# Antibody changes against a DUF2147 domain-containing protein

The target is a DUF2147 domain-containing protein from Alphaproteobacteria: MMTIFRKTILGVAAIAMTGMGASTAAFADNADEVLGTWLRPNFGWHIEFAMCKDDPSKMCGEVISGEGTDKTTGGPVVGVKMLFNMHKSDDGSKWIGKMYDPKGGGTYYGKVKLLEDGRTKMSGCMMKVACKSEKWTRVVAD

The starting antibody Fv, with heavy (HC) and light (LC) chains each numbered sequentially: VH: QVQLVQSGAEVKKPGASVKVSCKAFGYTITHSVIHWVRQAPGQGLEWVGWIVFIWGSTNYAQKFQGRVTMTRDTSISTAYMELSRLRSDDTAVYYCARTTAAIPGMDIWGQGTMVTVSS VL: DIQMTQSPSSVSASVGDRVTIACRASESVGSDLNWYQQRPGKAPQLLIYAASTLHSGVPSRFSGSGSGTDFTLTINSLQPEDFATYYCQQSYRPPLTFGGGTKLEIK

Predicted complex (target, then binder):
């Protein structure tokens, strides 16, 4: 059984998939790889990056767990929206849009970029260039 | 009603230092970038640097690096610029001005502080 | 450093004239360009930010255009209060830099 199948499977290297997907295709998709749950390590918050409910072409981000308060409301940080209708940059390398930091209560010109080491670089800017950045780590579901 | 108010004119000798203050009234300075821009008599505008008020982080034009220090006091909504080792070509009006994320142009300016360095 | 070049350095014009002032960046600044008006003895005032966005309270006779390296400020019907010095300034990358200024004088 296995011997015949092994010969057939090996002999079917041609079946193996000459269908070489262009790699990828098209992957401007480095930006899409930021979807999922991220740890903000300085505060222990988990933030979910997902497509926006009201516009699936845009990315939104919300605190889904963690301790602390929102500077603006004084209420719990859980449920606070941090990323608002982010759009992909023209070169597809990052997400750009409105960002709110509940720790300090400020709203910024935000940039979100996946780094080569698998972290995201979260940048909040006052004038696109007066920026402060943090690096967040992916939360892997158990 | 929204304004930046600067400290008064200063006359200094070469080699001294000057510290100019810039206090915000009528708005919350926390989410502002405070810029310092100088203008020598009869000359154009020259950017000295910025301080991001909430973070305290700074950026200085290279020609001032090592001689300028920008600080802020969050409890009194005030930014400061200190320029050391003054020389006669530092004679200028020094302005503070703000930008925000919403308006990335300098939309509020202080009245200016004349600093005269007499050799 | 990004160098900003304004032209002309001065212009004489009459009330009612249309005036244009050019600003060129030594490298692309996208739309991150601001225009300021400075009257004698006064602090500068913001006219236009993001190349073409008119600041609140600025009269509609002022307009800005351009992107990349070439920008223009236009005053469509010059008024007596418009006789001042005008500066462009890039906010694309520090150090932030101003143009040399354009002095607008009454003819």
């Amino acid at each position: 059984m296995m011997t015949i199948f092994r010969k057939t499977i090996l002999g079917v290297a041609a079946i193996a998939m000459t269908g070489m997907g262009a790699s990828t295709a098209a992957f401007a998709d480095n930006a899409d790889e930021v979807l999922g749950t991220w740890l903000r390590p300085n505060f222990g918050w988990h933030i979910e990056f997902a497509m926006c409910k009201d516009d699936p072409s845009k990315m939104c981000g919300e605190v889904i767990s963690g301790e602390g308060t929102d500077k603006t409301t004084g209420g719990p940080v859980v449920g606070v929206k941090m990323l608002f209708n982010m759009h992909k940059s023209d070169d597809g390398s990052k997400w750009i849009g409105k960002m709110y930091d509940p720790k300090g209560g400020g709203t910024y010109y935000g940039k979100v970029k996946l780094l080569e080491d698998g972290r995201t670089k979260m940048s909040g800017c006052m004038m696109k260039v007066a920026c402060k950045s943090e690096k967040w780590t992916r939360v892997v579901a158990d | 009603q929204v304004q930046l108010v600067q400290s008064g004119a200063e006359v200094k000798k070469p080699g001294a230092s000057v510290k100019v203050s810039c206090k915000a009234f009528g708005y919350t300075i926390t989410h502002s970038v405070i810029h310092w821009v100088r203008q020598a008599p009869g000359q154009g505008l020259e950017w000295v640097g910025w301080i991001v008020f909430i973070w305290g982080s700074t950026n200085y034009a290279q020609k001032f690096q090592g001689r300028v220090t920008m600080t802020r006091d969050t409890s009194i909504s005030t930014a400061y610029m200190e320029l050391s080792r003054l020389r006669s070509d530092d004679t200028a009006v020094y302005y503070c001005a703000r930008t925000t994320a919403a308006i990335p142009g300098m939309d509020i300016w202080g009245q200016g502080t004349m600093v005269t360095v007499s050799s | 450093d990004i160098q900003m070049t304004q032209s002309p350095s001065s212009v004489s014009a009459s009330v009612g004239d249309r005036v244009t002032i050019a600003c060129r960046a030594s490298e692309s600044v996208g739309s991150d360009l601001n225009w300021y008006q400075q009257r004698p003895g006064k602090a500068p005032q913001l006219l236009i930010y993001a190349a073409s966005t008119l600041h609140s309270g600025v009269p509609s006779r002022f307009s800005g255009s351009g992107s990349g390296t070439d920008f223009t400020l236009t005053i469509n019907s010059l008024q007596p209060e418009d006789f001042a010095t005008y500066y462009c300034q890039q906010s694309y990358r520090p150090p932030l830099t101003f143009g040399g200024g354009t002095k607008l004088e009454i003819k």

Every structure and effect reported here comes from computational prediction rather than measurement.

## Trial 1: HC Ala101 to Phe, HC Pro104 to Asn

Q: Is this pair of CDR-H3 changes positive, negative, or null for affinity?

A: Positive, by prediction. HC Ala101 lies against target Met126 and shares a backbone hydrogen bond with it. Phe instead meets target Lys98, Thr107, Tyr108 and Tyr109, a surface that plausibly suits an aromatic ring. HC Asn104 rests on target Met127, which Pro only grazes, and HC His31 gains a hydrogen bond to the target Gly104 backbone. Both changes are kept in the parent, the design on which the next trial builds.

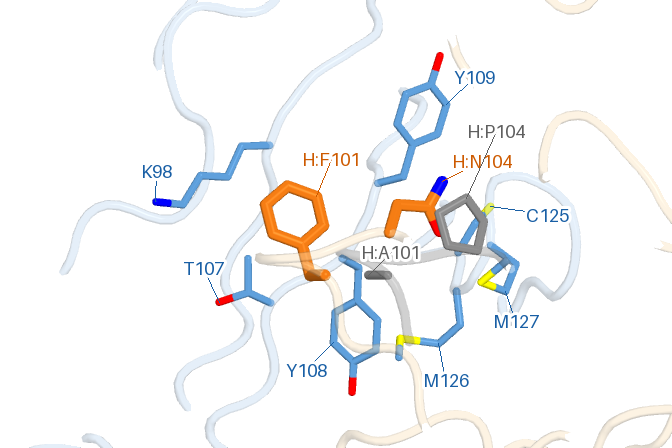
HC Ala101 to Phe and HC Pro104 to Asn (old side chains gray, new orange), with target Lys98, Tyr108, Tyr109, Met126 and Met127 (blue). Each close-up shows one of several predicted models, with close polar atoms joined by dashes; the text goes by what most predictions agree on, which may be fewer bonds.

## Trial 2: HC Phe101 to His, LC Leu96 to Thr

Q: Is binding lost with these changes?

A: Yes, predicted binding declines, and the parent stays. HC His101 keeps target Thr107 and Tyr108 but loses Lys98 and Tyr109, perhaps because its ring is smaller and more polar. LC residue 96 only brushes target Met127 either way.

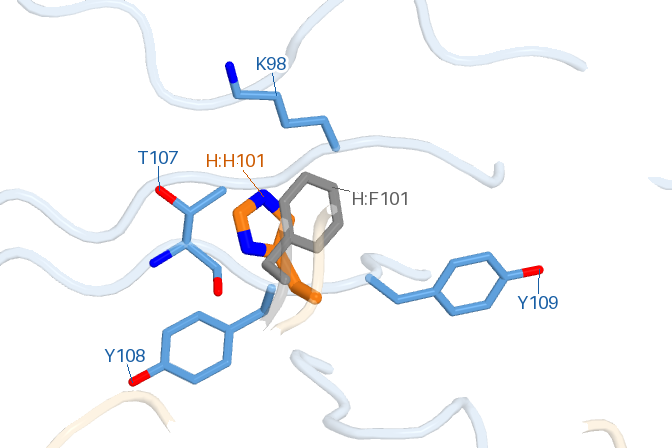
HC Phe101 to His, with target Lys98, Thr107, Tyr108 and Tyr109.

## Trial 3: HC His31 to Ala, HC Val52 to Ala

Q: How do these two alanines affect affinity for the target?

A: Predicted affinity falls sharply, so neither is kept. In the parent, HC His31 hydrogen-bonds to target Gly104 and lies along Gly105 and Gly106, while HC Val52 touches target Met126. Alanine is probably too short for these roles, but the variant cannot be placed reliably, so its contacts are unknown.

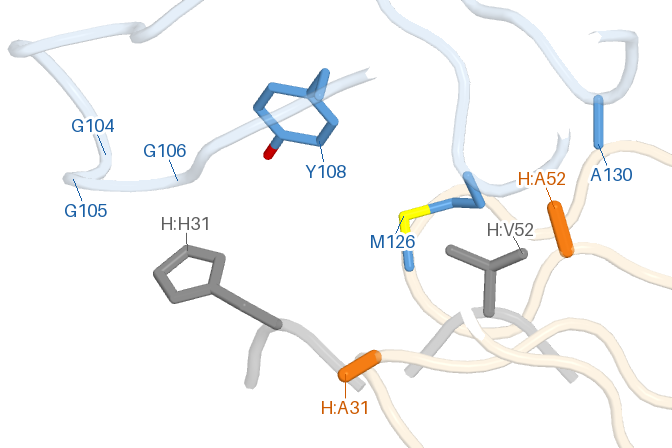
HC His31 to Ala and HC Val52 to Ala, with target Gly104, Gly105, Gly106 and Met126.

## Trial 4: HC His31 to Trp, LC Pro94 to Tyr

Q: Say both aromatics enter the binder. Gain, loss, or no real change?

A: A large predicted loss, and the parent stands. Bulkier rings may fit poorly where HC His31 meets the target glycines and LC Pro94 meets target Val129, though no dependable pose confirms this.

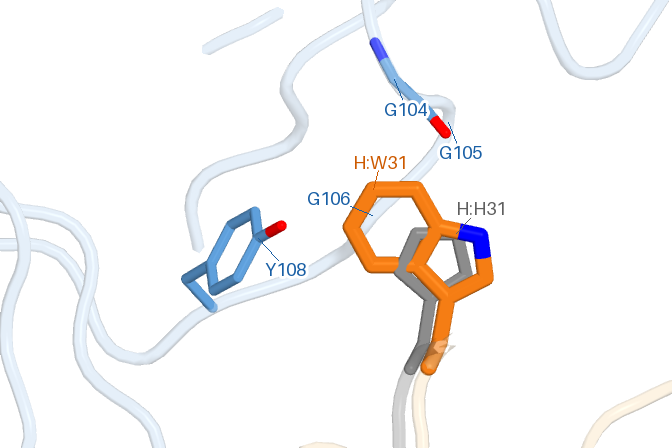
HC His31 to Trp, overlaid on the parent's pose, with target Gly104, Gly105, Gly106 and Tyr108.

## Trial 5: HC Thr100 to Ile, LC Tyr92 to Arg

Q: Would you rate this pair positive, negative, or null for affinity?

A: Positive, as modelled, and both changes join the parent. HC residue 100 has no consistent target contact before or after, and LC residue 92 only skims target Val129 in both forms. The contacts do not explain the gain.

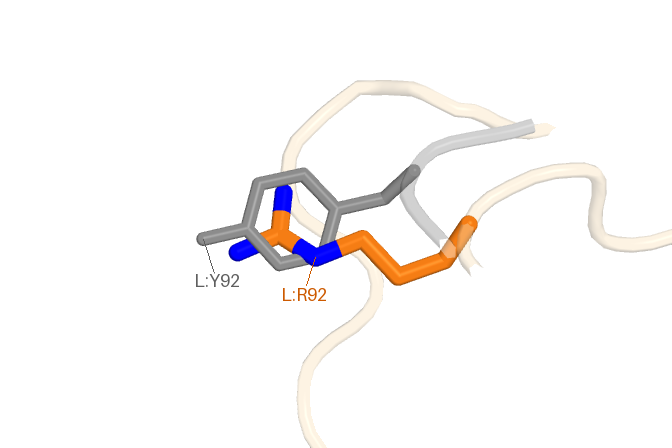
LC Tyr92 to Arg, with no target residue near enough to draw.

## Trial 6: HC Ser32 to Trp, LC Asp32 to Glu

Q: Do these changes cost binding?

A: Yes, predicted binding drops steeply, and both are discarded. LC Glu32 keeps Asp's salt bridge to target Lys128 and adds packing against it. HC Trp32, like Ser, hardly reaches target Met126, and the HC Ala102 backbone gains a hydrogen bond to target Tyr109. These contacts leave the loss unexplained.

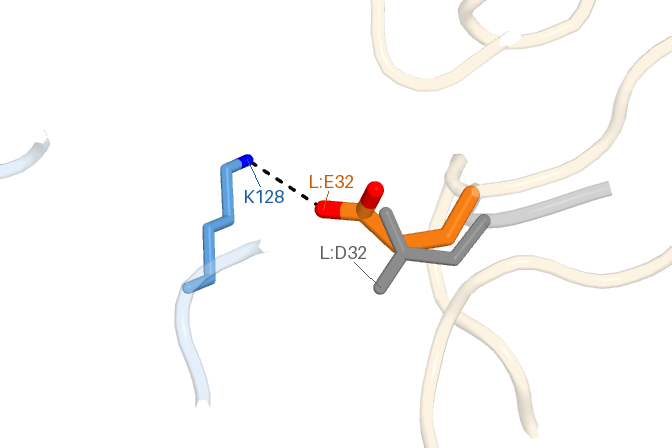
LC Asp32 to Glu, with target Lys128.

## Trial 7: HC Phe101 to Pro, HC Asn104 to Pro

Q: What effect do two prolines have on affinity?

A: Computed affinity decreases greatly, so the parent remains. HC Pro101 trades Phe's whole patch for target Met126, and HC Pro104 loses Asn's faint contacts with target Tyr109, Met127 and Lys128. HC His31 also leaves target Gly105, and HC Trp55 leaves target Ala130. Proline's restricted backbone may reshape the loop and shift the fit.

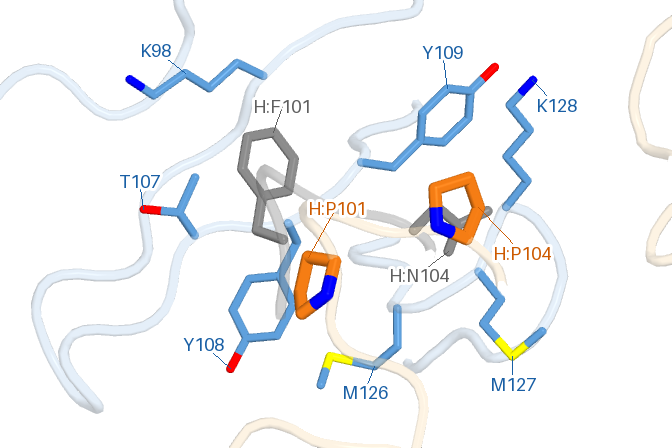
HC Phe101 to Pro and HC Asn104 to Pro, with target Lys98, Tyr108, Tyr109, Met126 and Met127.

## Trial 8: HC Ile54 to Leu, HC Phe101 to Trp

Q: Suppose the binder takes both changes. Gain, loss, or neither?

A: A large computed loss, and neither carries forward. HC Trp101 retains Phe's partners and adds a hydrogen bond to the target Tyr108 backbone. HC residue 54 stays at the fringe of that tyrosine. The contacts offer no clear cause.

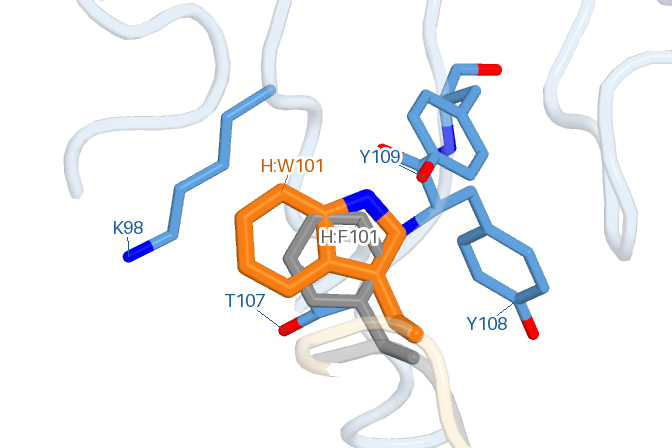
HC Phe101 to Trp, with target Lys98, Thr107, Tyr108 and Tyr109.

## Trial 9: HC His35 to Val, HC Phe101 to Leu

Q: Are these aliphatic replacements positive, negative, or null for affinity?

A: Strongly negative in the prediction, leaving the parent in place. HC Val35 loses His's contact with target Met127. HC Leu101 keeps target Tyr108 and Tyr109 and picks up Met126, but gives up Lys98 and Thr107. HC His31, Trp50 and Trp55 also shed contacts, suggesting a generally looser fit.

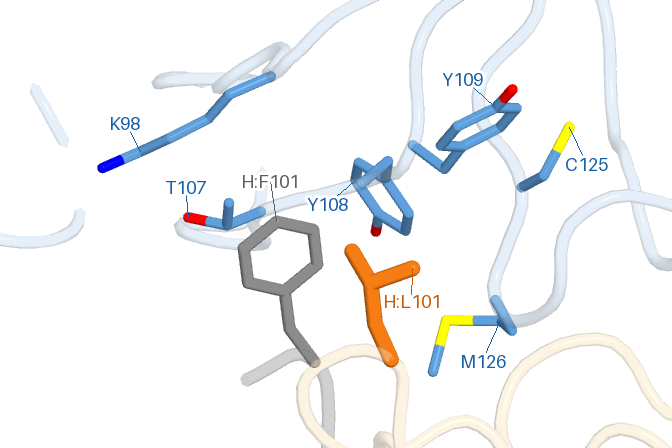
HC Phe101 to Leu, with target Lys98, Thr107, Tyr108, Tyr109 and Met126.

## Trial 10: HC His31 to Lys, HC Phe101 to Tyr

Q: Is binding lost with this pair?

A: Yes, modelled binding declines, and the pair is dropped. HC Tyr101 keeps Phe's partners, and the HC Ala102 backbone gains a hydrogen bond to target Tyr109. HC Lys31 bonds to the backbone of target Gly105 instead of Gly104 and loses His's packing. A flexible chain may cover exposed glycine backbone less well than a flat ring.

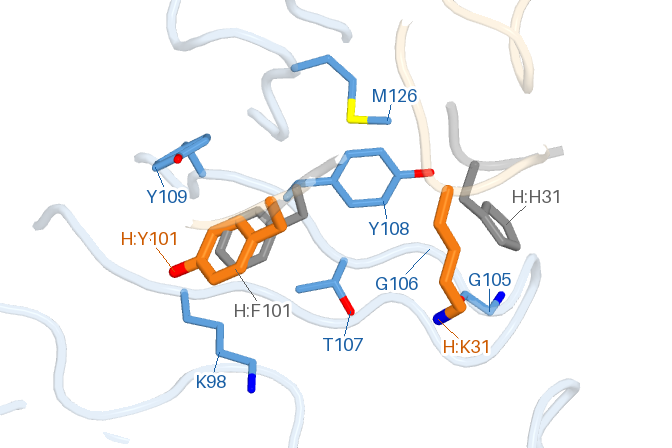
HC His31 to Lys and HC Phe101 to Tyr, with target Lys98, Gly105, Gly106, Tyr108 and Tyr109.

## Trial 11: HC Ser32 to Asp, HC Phe101 to Met

Q: How does affinity respond to these changes?

A: It is predicted to fall greatly, so the parent is unchanged. HC Met101 holds target Thr107, Tyr108 and Tyr109 but loses Lys98, possibly for lack of a broad ring face. HC residue 32 still only grazes target Met126, and HC His31 loses its hydrogen bond to target Gly104.

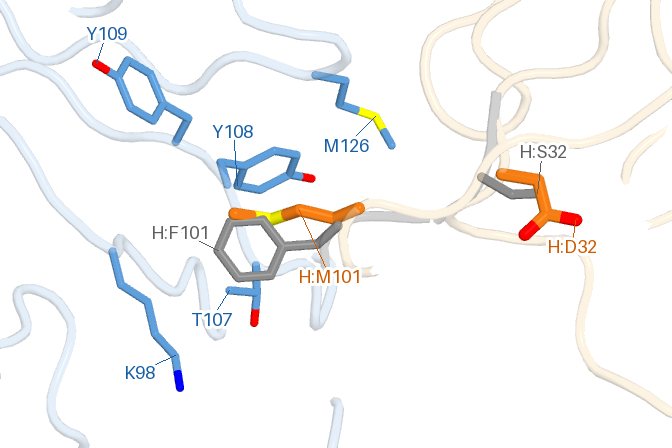
HC Ser32 to Asp and HC Phe101 to Met, with target Lys98, Tyr108, Tyr109 and Met126.

## Trial 12: HC Trp50 to Ile, LC Asp32 to Trp

Q: Say both go into the binder. Gain, loss, or no real change?

A: A heavy predicted loss, and neither is retained. In the parent, HC Trp50 spans target Met127, Val129 and Ala130, and LC Asp32 pairs with target Lys128. Ile offers less surface and Trp cannot form a salt bridge. Either could matter, but the variant's placement is too uncertain to tell.

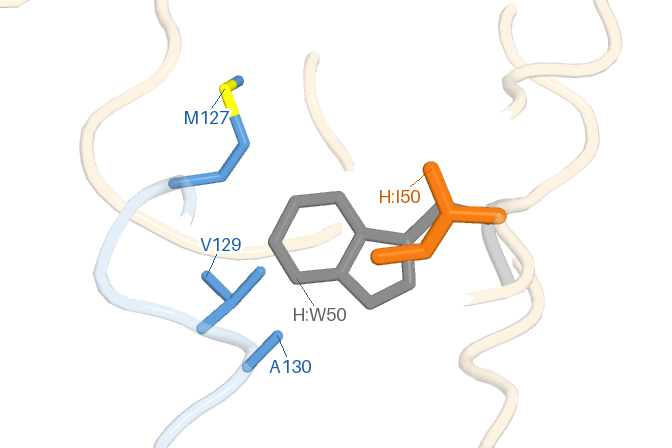
HC Trp50 to Ile, with target Met127, Val129 and Ala130.

## Trial 13: HC His31 to Arg, HC Trp55 to Phe

Q: Does this pair rate as positive, negative, or null for affinity?

A: Strongly negative, as computed, and the parent holds. HC Arg31 loses His's hydrogen bond and packing, only brushing target Thr72, Gly105 and Met126. HC Phe55 keeps target Tyr108 and Lys132 but loses Met126, Ala130 and Cys131, probably because one ring spans less than Trp's two.

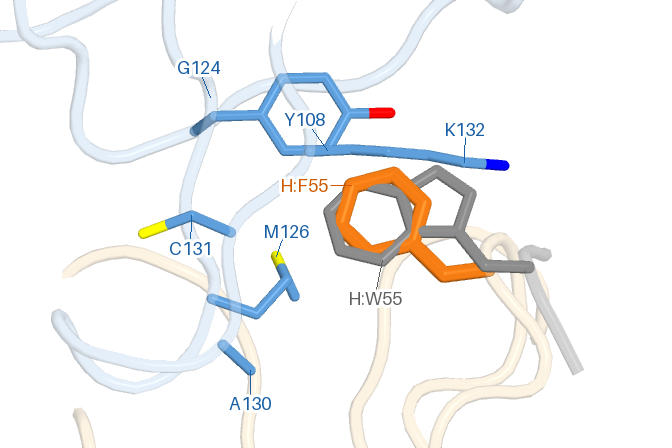
HC Trp55 to Phe, with target Tyr108, Met126, Ala130, Cys131 and Lys132.

## Trial 14: HC Ser32 to Gly, HC Phe101 to Trp

Q: Does binding weaken with these changes?

A: Yes, it is predicted to weaken greatly, and both are set aside. HC Trp101 again hydrogen-bonds to the target Tyr108 backbone but loses Thr107. HC Gly32, like Ser, scarcely meets target Met126. HC His31 loses its bond to target Gly104 and HC Trp50 leaves target Ala130, so the larger ring or the more flexible backbone may disturb the fit.

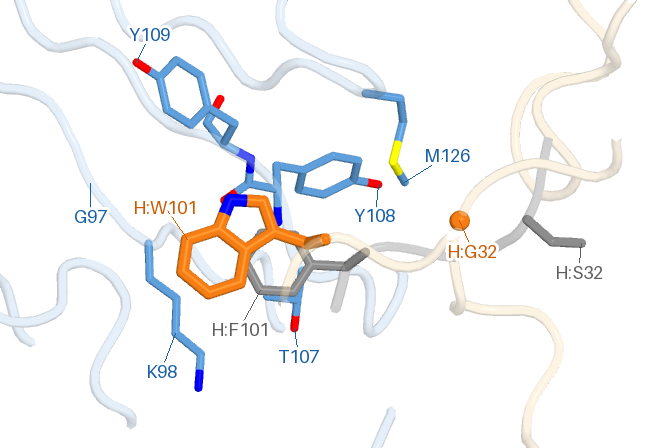
HC Ser32 to Gly and HC Phe101 to Trp, with target Lys98, Thr107, Tyr108, Tyr109 and Met126.

## Trial 15: HC Thr28 to Asp, HC Ala102 to Asp

Q: What do two aspartates do to affinity?

A: Predicted affinity increases, and both are kept. HC Ala102 has no consistent target contact, whereas Asp hydrogen-bonds to target Tyr109, whose hydroxyl is a natural partner for a carboxylate. HC Asn104 now also bonds to and rests against that tyrosine. This network plausibly explains the gain, although HC residue 28, without a steady contact in either form, could contribute indirectly.

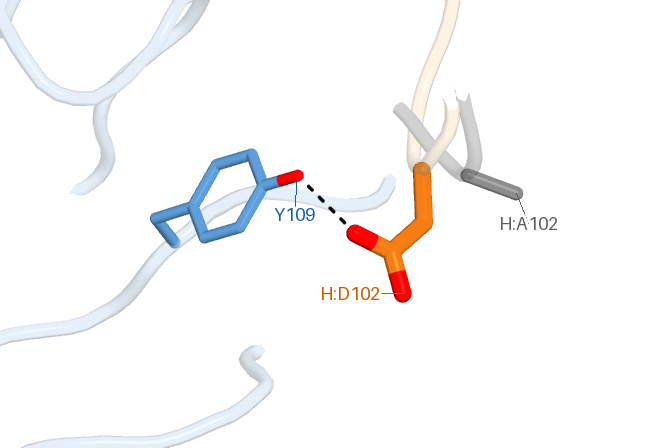
HC Ala102 to Asp, with target Tyr109.

## What the target wants from a binder

The best design combines the changes from trials 1, 5 and 15. Its interface is confidently modelled, and it is predicted to bind far better than the start.

Its sequence: VH: QVQLVQSGAEVKKPGASVKVSCKAFGYDITHSVIHWVRQAPGQGLEWVGWIVFIWGSTNYAQKFQGRVTMTRDTSISTAYMELSRLRSDDTAVYYCARTIFDINGMDIWGQGTMVTVSS VL: DIQMTQSPSSVSASVGDRVTIACRASESVGSDLNWYQQRPGKAPQLLIYAASTLHSGVPSRFSGSGSGTDFTLTINSLQPEDFATYYCQQSRRPPLTFGGGTKLEIK

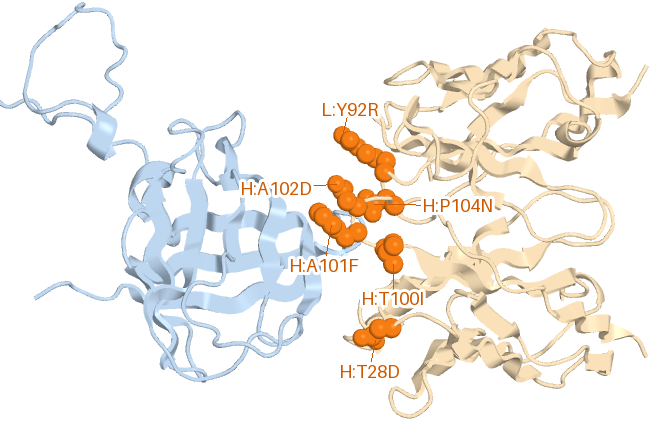
The final complex, with the target pale blue, the binder pale orange and side chains that differ from the start as orange spheres.

Every change comes paired with another, so preferences at single positions are inferences. In CDR-H3, the predictions favor Phe at HC 101 against target Lys98, Thr107, Tyr108 and Tyr109, with short polar side chains, HC Asp102 and Asn104, hydrogen-bonding to target Tyr109. At HC 31 they favor His, a compact ring that can both cover the target glycines and bond to their backbone.

The target's largely hydrophobic stretch from Met126 to Cys131 appears to suit the broad rings of HC Trp50 and Trp55, supported by HC Val33, His35, Val52 and Thr99 and by LC Pro94. LC Asp32 supplies the negative charge for target Lys128.

The predictions favor leaving those rings and that salt bridge intact, keeping Ser at HC 32, and avoiding substitutes for HC His31 or Phe101, even ones that offer a new hydrogen bond.